Biochemist: The target is a DUF1330 domain-containing protein from Phaeobacter, and the binder is a nanobody, numbered sequentially rather than by an antibody scheme.

Target sequence: MVYAYVNLPITNPDSFAAYREKAGAALAKHGVRVVTSSPQQRVIEGSRDETGVGVILEFDSTEAALGWINDEELKEVHGLRQAAGNGAITLLG

Starting nanobody: QLQLVESGGGLVQAGGSMRLSCAASRNIADDQMGWHRQAPGKQRELVAKILKDSTRYADSVKGRFTISRDNTKNTVYLQMNSLKVEDTAVYYCAAFSFSDFGNYWGQGTQVTVSS

Co-folded model of the target and the binder:
């Protein structure tokens, strides 16, 4: 099992809405699961921009995580998420 | 925005079977659904989760428990077979909603496995 943190400040609500309709199927294609999330995450120490969505994802392996993020058939879905805000996905080891 | 109500818990003898149900207040076909449990004095733990046809089980329940759902009834099930005393806990239905990226929990149903 490996995990990733998704930090997604939402600045384009229309792109986020379109992403939400496709996100579940895209995750399921690669066996990706949501561990937990917050639609409104909070910083409890330090400073960081967090005006948006936080999600913890679970992958069977690093290879599964890379398979999901690099899947050419998911390019549109990943593009919608990327257009929704200046976010990041960090694989945690 | 999403309410979850568990039912089906109760007292059962070890080795027995029980099915839990979780009724959702809206369509859940596109959401990740799951079951968690919390035994007295312990942290809540994942039991099973389902997203589309993808399922995941805790190692302690593999081969004994099955998560499923009926999207026409907005209901998620947990079939529990070969129950052990260690399975005694409050069982919570959980949802991750892709419509708002929120987490939702039911109030729980008690399962007690007697030896």

How does the nanobody sit?

Structural biologist: Every structure and binding effect here is a computed estimate, not a measurement. In CDR3, F98 and F101 lie against the target's helical stretch from F16 to L27, with F101 also reaching target V53 and V55. Binder F96 rests on target strand residues V34 and S37, and binder N103 hydrogen-bonds to S37. From CDR1, Q32 bonds to the backbone of target V34. In CDR2, L51 and K52 cover the helix around target A28, while K49 and R56 both sit near target R33 and form salt bridges to target E58 and D60, respectively.

Biochemist: What's the binding verdict on N to T at position 103?

Structural biologist: Indifferent: no real change is predicted, so the starting design remains the running best. N103 hydrogen-bonds to the backbone and side chain of target S37, whereas threonine makes no lasting contact. Those bonds appear dispensable here.

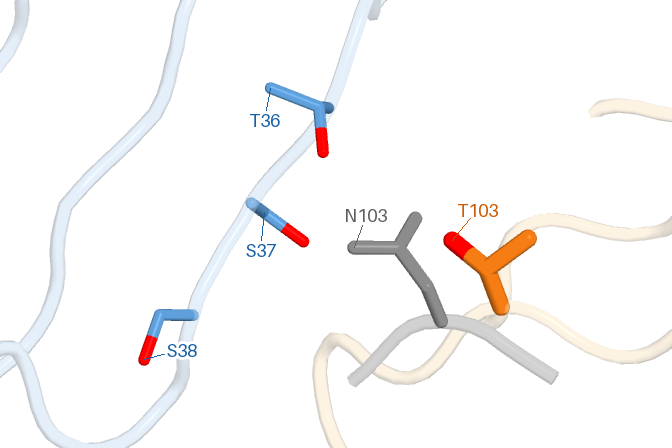
N to T at position 103, with the old side chain gray, the new one orange, and target T36, S37 and S38 blue. Here and below, any dashes link polar atoms that lie close in one sampled model; only those that persist from model to model count as bonds in the text.

Biochemist: Does S to N at position 54 strengthen binding?

Structural biologist: No, predicted binding stays about the same, and S54 stays. This CDR2 serine only grazes the target. Asparagine rests against target A28 and G31 and bonds to the A28 backbone, but that may only repay the cost of shedding its water.

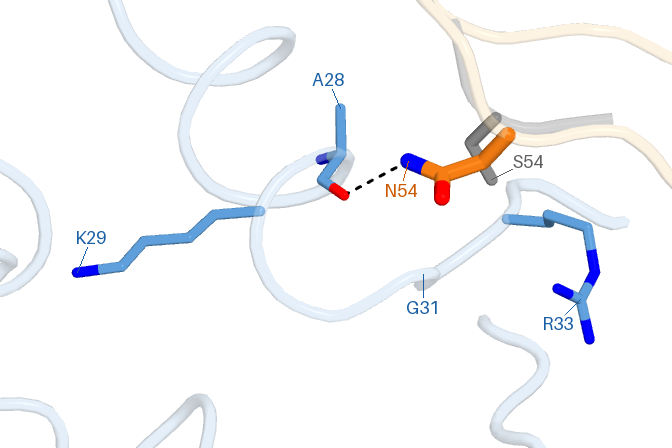
S to N at position 54, beside target A28, G31 and R33.

Biochemist: What would you expect from D to E at position 100 together with F to L at position 101?

Structural biologist: Expect weaker binding, so neither is kept. Either acid at 100 merely brushes the target. Leucine at 101 retains target F16, R20 and V53 and adds P39, but loses V55 and the backbone hydrogen bond to S37. The ring may fill this hydrophobic patch better, though the paired replacements prevent assigning blame.

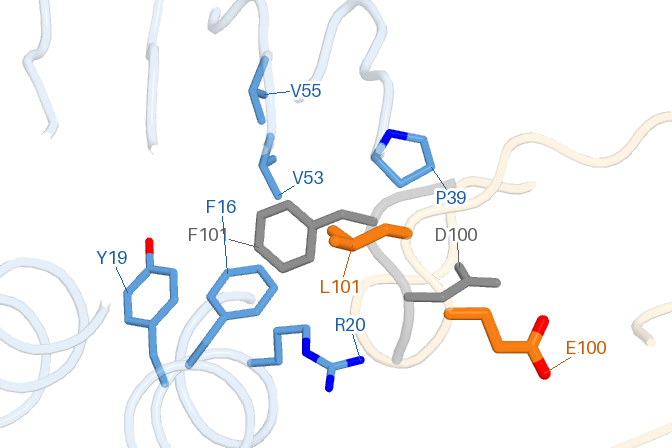
D to E at position 100 and F to L at position 101, near target F16, R20, P39, V53 and V55.

Biochemist: How does S to K at position 99 change affinity?

Structural biologist: Modelled affinity is essentially unchanged, so S99 remains. Both residues bond to target R20 through their own backbone, which presumably makes the side chain secondary.

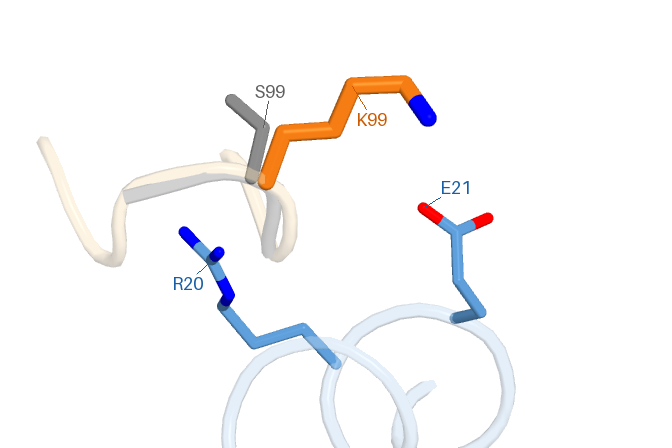
S to K at position 99, beside target R20 and E21.

Biochemist: What happens to binding with F to Y at position 96?

Structural biologist: It is predicted to drop sharply, and F96 stays. Both rings lie against target V34 and S37, so the contacts don't explain the loss. Perhaps the added hydroxyl lacks room or a hydrogen-bonding partner.

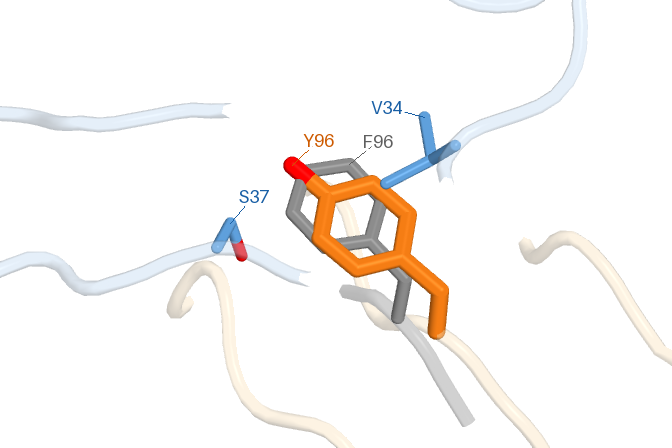
F to Y at position 96, against target V34 and S37.

Biochemist: What's the verdict on N to D at position 103?

Structural biologist: Unfavorable: weaker predicted binding, so N103 stays. Aspartate loses the bonds to target S37 and only skims it and T36. Threonine gives up those bonds harmlessly, which suggests the negative charge is the problem.

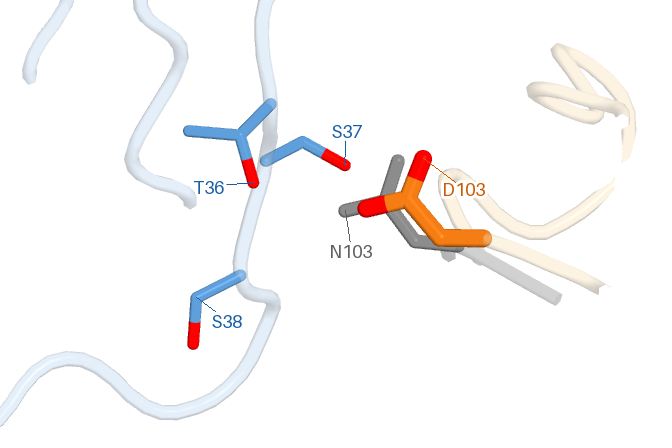
N to D at position 103, near target T36, S37 and S38.

Biochemist: Does K to L at position 52 strengthen binding?

Structural biologist: Yes, in the prediction, and this candidate becomes the running best. Both side chains touch target A25 and A28, but leucine plausibly suits those nonpolar alanines better than a charged lysine. Binder K49 also loses both its proximity to the like-charged target R33 and its salt bridge to E58, so the effect may not be purely local.

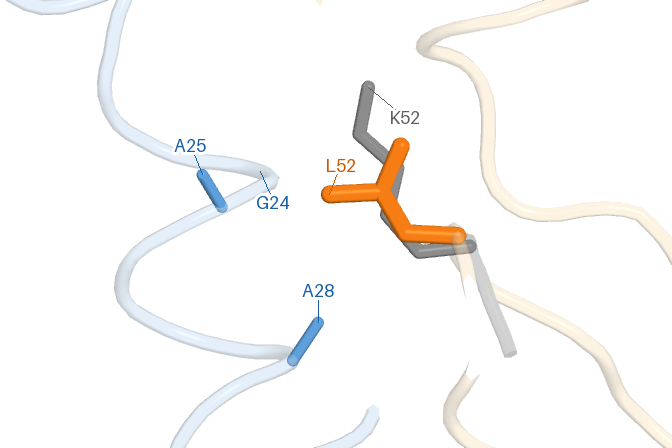
K to L at position 52, beside target G24, A25 and A28.

Biochemist: What would you expect from L to I at position 51?

Structural biologist: Expect weaker binding, so L51 stays. Isoleucine still contacts target G24 and A28, but branching nearer the backbone may fit the helix less well. Binder K49 also returns to its earlier contacts with target R33 and E58.

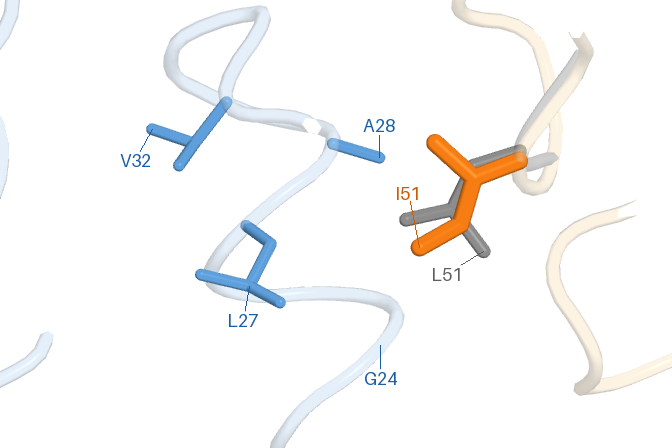
L to I at position 51, near target G24, L27 and A28.

Biochemist: How does L to Y at position 51, with S to Y at position 99, change affinity?

Structural biologist: It greatly lowers predicted affinity, and neither is kept. The running best has L51 on target G24 and A28, and S99 near target R20. This candidate has no reliable placement, so I can't describe new contacts or say which tyrosine is responsible.

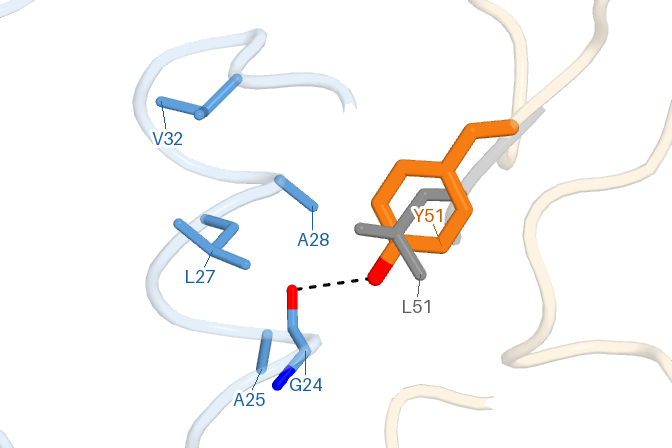
L to Y at position 51, with target G24, A25, L27 and A28.

Biochemist: What happens to binding with G to D at position 102?

Structural biologist: It goes up in the model, so D102 joins L52 in the running best. Glycine hardly reaches target S37, while aspartate rests against P39 in the adjoining target loop. The added contact may help, as may a less flexible CDR3. No salt bridge appears.

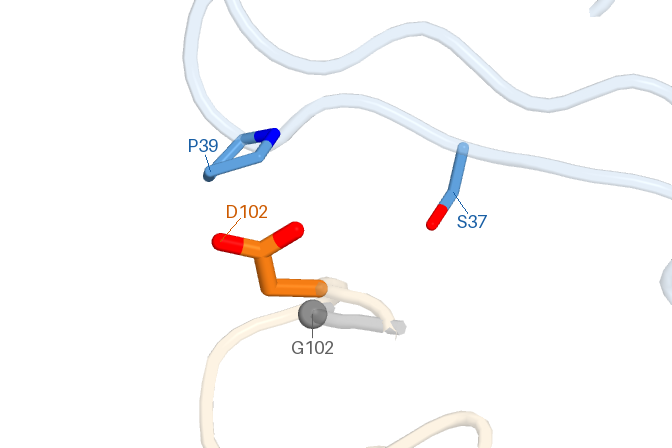
G to D at position 102, beside target S37 and P39.

Biochemist: What's the verdict on F to L at position 96?

Structural biologist: Unfavorable: much weaker predicted binding, so F96 stays. Leucine keeps target V34 but trades S37 for T36. Binder F98 shifts from target A23 toward V34, and binder N103 loses a bond to target S37. The phenyl ring may help position its CDR3 neighbors.

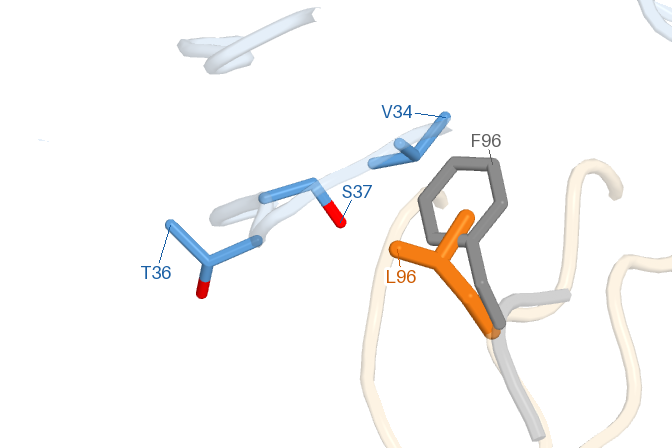
F to L at position 96, near target V34, T36 and S37.

Biochemist: Does T to I at position 55, with R to T at position 56, strengthen binding?

Structural biologist: Yes, predicted binding strengthens, and both enter the running best. Neither residue at 55 makes steady contact with the target. At 56, threonine still touches target R33 without placing a positive charge beside it, but gives up target M1 and the salt bridge to D60. This candidate alone can't tell us which replacement helps.

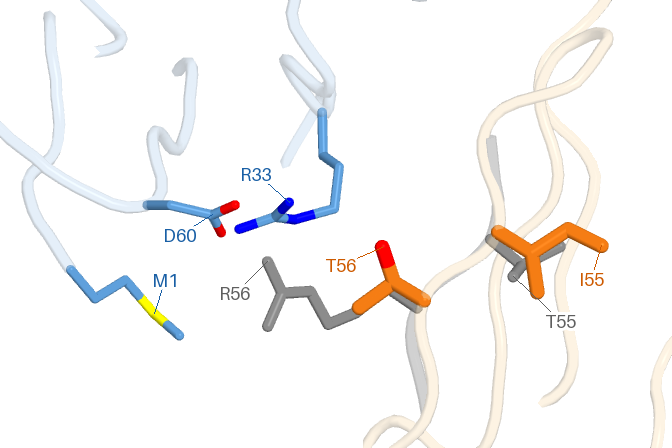
T to I at position 55 and R to T at position 56, with target M1, R33 and D60.

Biochemist: What would you expect from F to L at position 96 on this background?

Structural biologist: Expect much weaker binding again, so F96 remains. Leucine once more swaps target S37 for T36, with the same disturbance of binder F98 and N103. Binder K49 also loses a hydrogen bond to the target V34 backbone and approaches the charge of R33. The CDR2 changes apparently don't offset losing the ring.

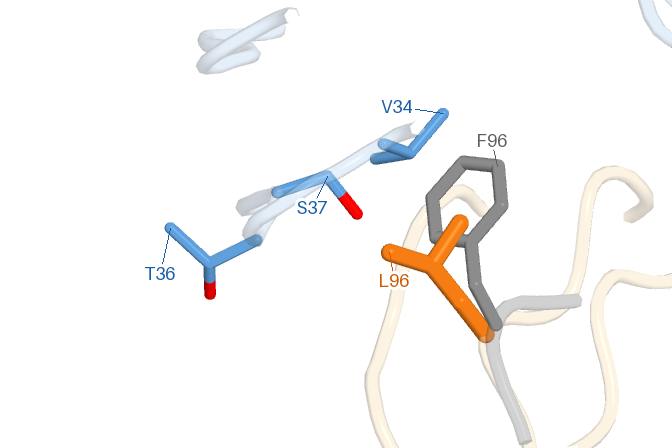
F to L at position 96, beside target V34, T36 and S37.

Biochemist: How does D to I at position 102 change affinity?

Structural biologist: It lowers computed affinity, so D102 stays. Isoleucine also rests on target P39, so touching that proline seems insufficient. Binder N103 loses its bond to the target S37 backbone, hinting that the branched, hydrophobic side chain alters how the loop sits.

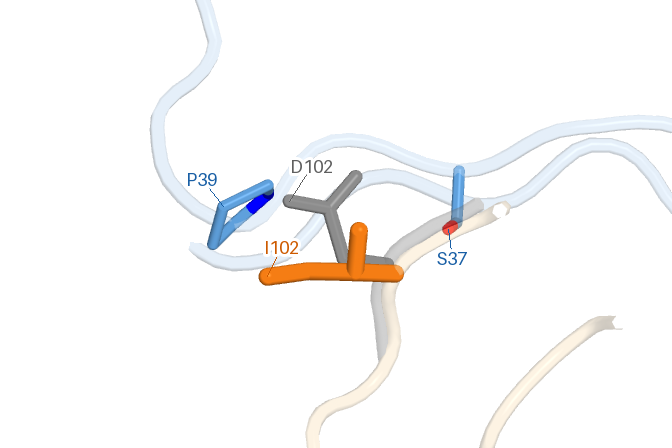
D to I at position 102, near target S37 and P39.

Biochemist: What happens to binding with N to D at position 103 now?

Structural biologist: It is predicted to fall steeply, and N103 is retained. Asparagine bonds to target S37, but this candidate's placement is too uncertain to compare contacts. A second negative charge beside binder D102 might explain the larger penalty, though the background differs elsewhere too.

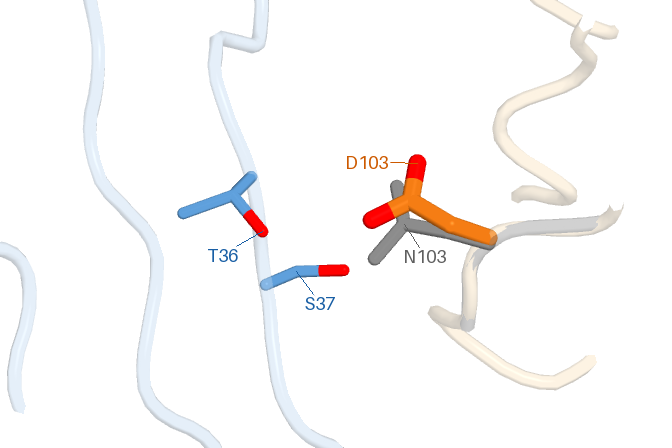
N to D at position 103, laid onto the earlier design's pose, with target T36 and S37.

Biochemist: What's the verdict on L to F at position 51?

Structural biologist: Unfavorable: far weaker predicted binding, so L51 stays. Leucine lies against target G24 and A28, while the phenylalanine candidate has no dependable pose. Together with the isoleucine and tyrosine candidates, this suggests a site sensitive to both size and shape.

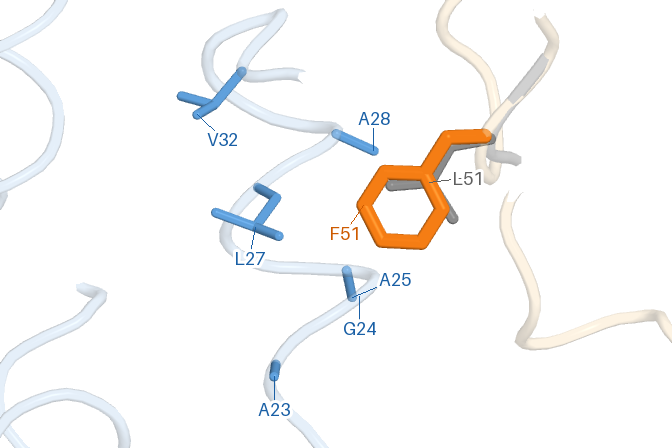
L to F at position 51, laid onto the earlier design's pose, with target G24, L27 and A28.

Biochemist: Does S to G at position 99 strengthen binding?

Structural biologist: No, modelled binding stays about the same, and S99 remains. The backbone bond to target R20 survives without any side chain, consistent with the lysine result.

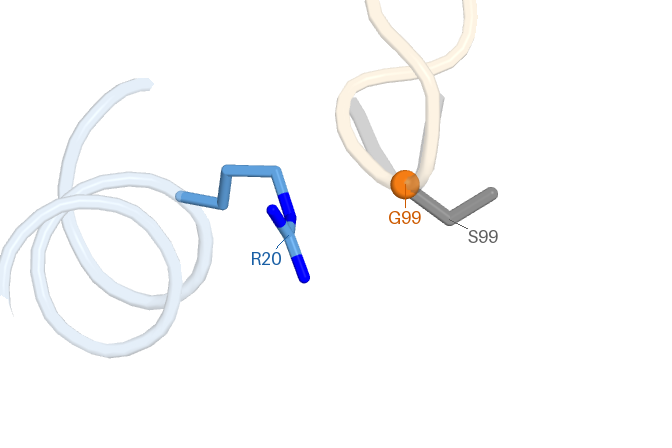
S to G at position 99, beside target R20.

Biochemist: What would you expect from T to R at position 56?

Structural biologist: Expect roughly unchanged binding, so T56 stays. Arginine regains the salt bridge to target D60 along with the like charge near R33, and these may cancel. Since undoing this replacement costs little, I55 may account for the earlier gain, although no target contact explains how.

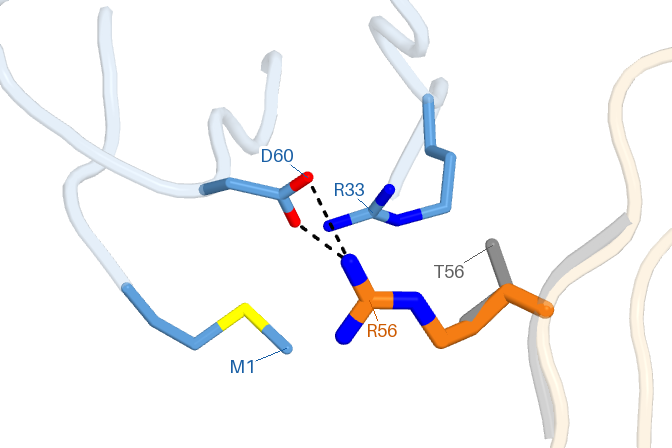
T to R at position 56, near target M1, R33 and D60.

Biochemist: How does S to M at position 54, with D to Q at position 102, change affinity?

Structural biologist: It lowers predicted affinity by a wide margin, and neither is kept. In the running best, S54 touches target A28 and D102 touches target P39. Both replacements are longer and might crowd those sites, but with two changes and no trustworthy pose, the cause is unresolved.

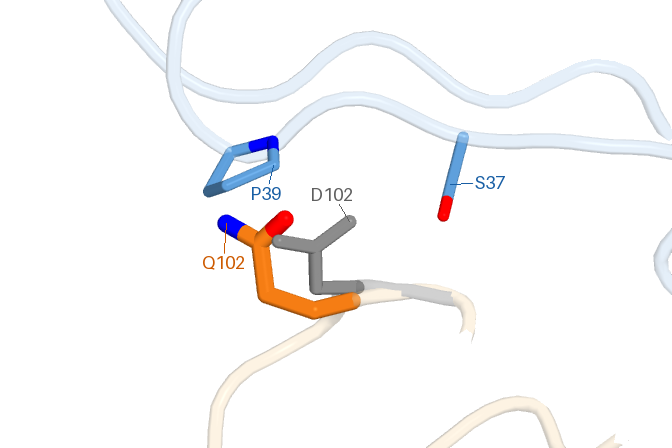
D to Q at position 102, laid onto the earlier design's pose, with target S37 and P39.

Biochemist: Which design is best overall?

Structural biologist: The one carrying K to L at position 52, T to I at position 55, R to T at position 56 and G to D at position 102. It is predicted to bind far better than the start, with a confidently modelled interface.

Final nanobody: QLQLVESGGGLVQAGGSMRLSCAASRNIADDQMGWHRQAPGKQRELVAKILLDSITYADSVKGRFTISRDNTKNTVYLQMNSLKVEDTAVYYCAAFSFSDFDNYWGQGTQVTVSS

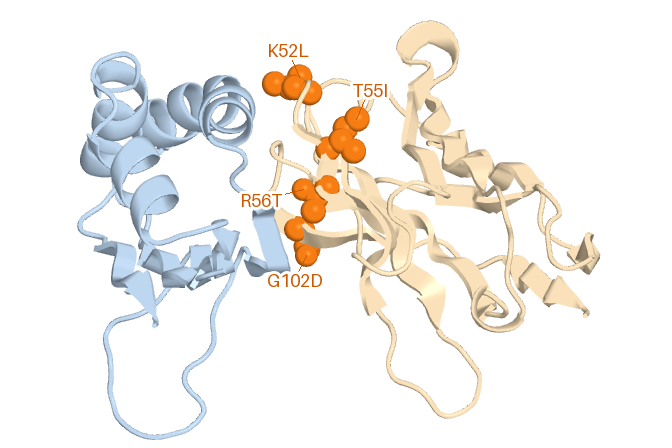
The final complex, with the target pale blue, the binder pale orange, and side chains that differ from the start as orange spheres.

Biochemist: So what does this target want from a binder?

Structural biologist: The predictions favor closely fitted hydrophobic side chains. In CDR3, that means phenylalanine at 96 against target V34 and S37, where both tyrosine and leucine cost heavily. Binder F98 and F101 cover the helical stretch, though neither is varied alone. In CDR2, they favor leucines at 51 and 52 over target G24, A25 and A28, and disfavor isoleucine or an aromatic ring at 51.

Around that core, binder Q32 and K49 hydrogen-bond to the target V34 backbone. Aspartate is preferred to glycine or isoleucine at 102, but should be avoided at 103, where a neutral polar residue fares better. Isoleucine at 55 may help indirectly. There is latitude for serine or asparagine at 54, threonine or arginine at 56, and serine, lysine or glycine at 99. At these edges, an extra hydrogen bond or salt bridge does not by itself improve predicted binding.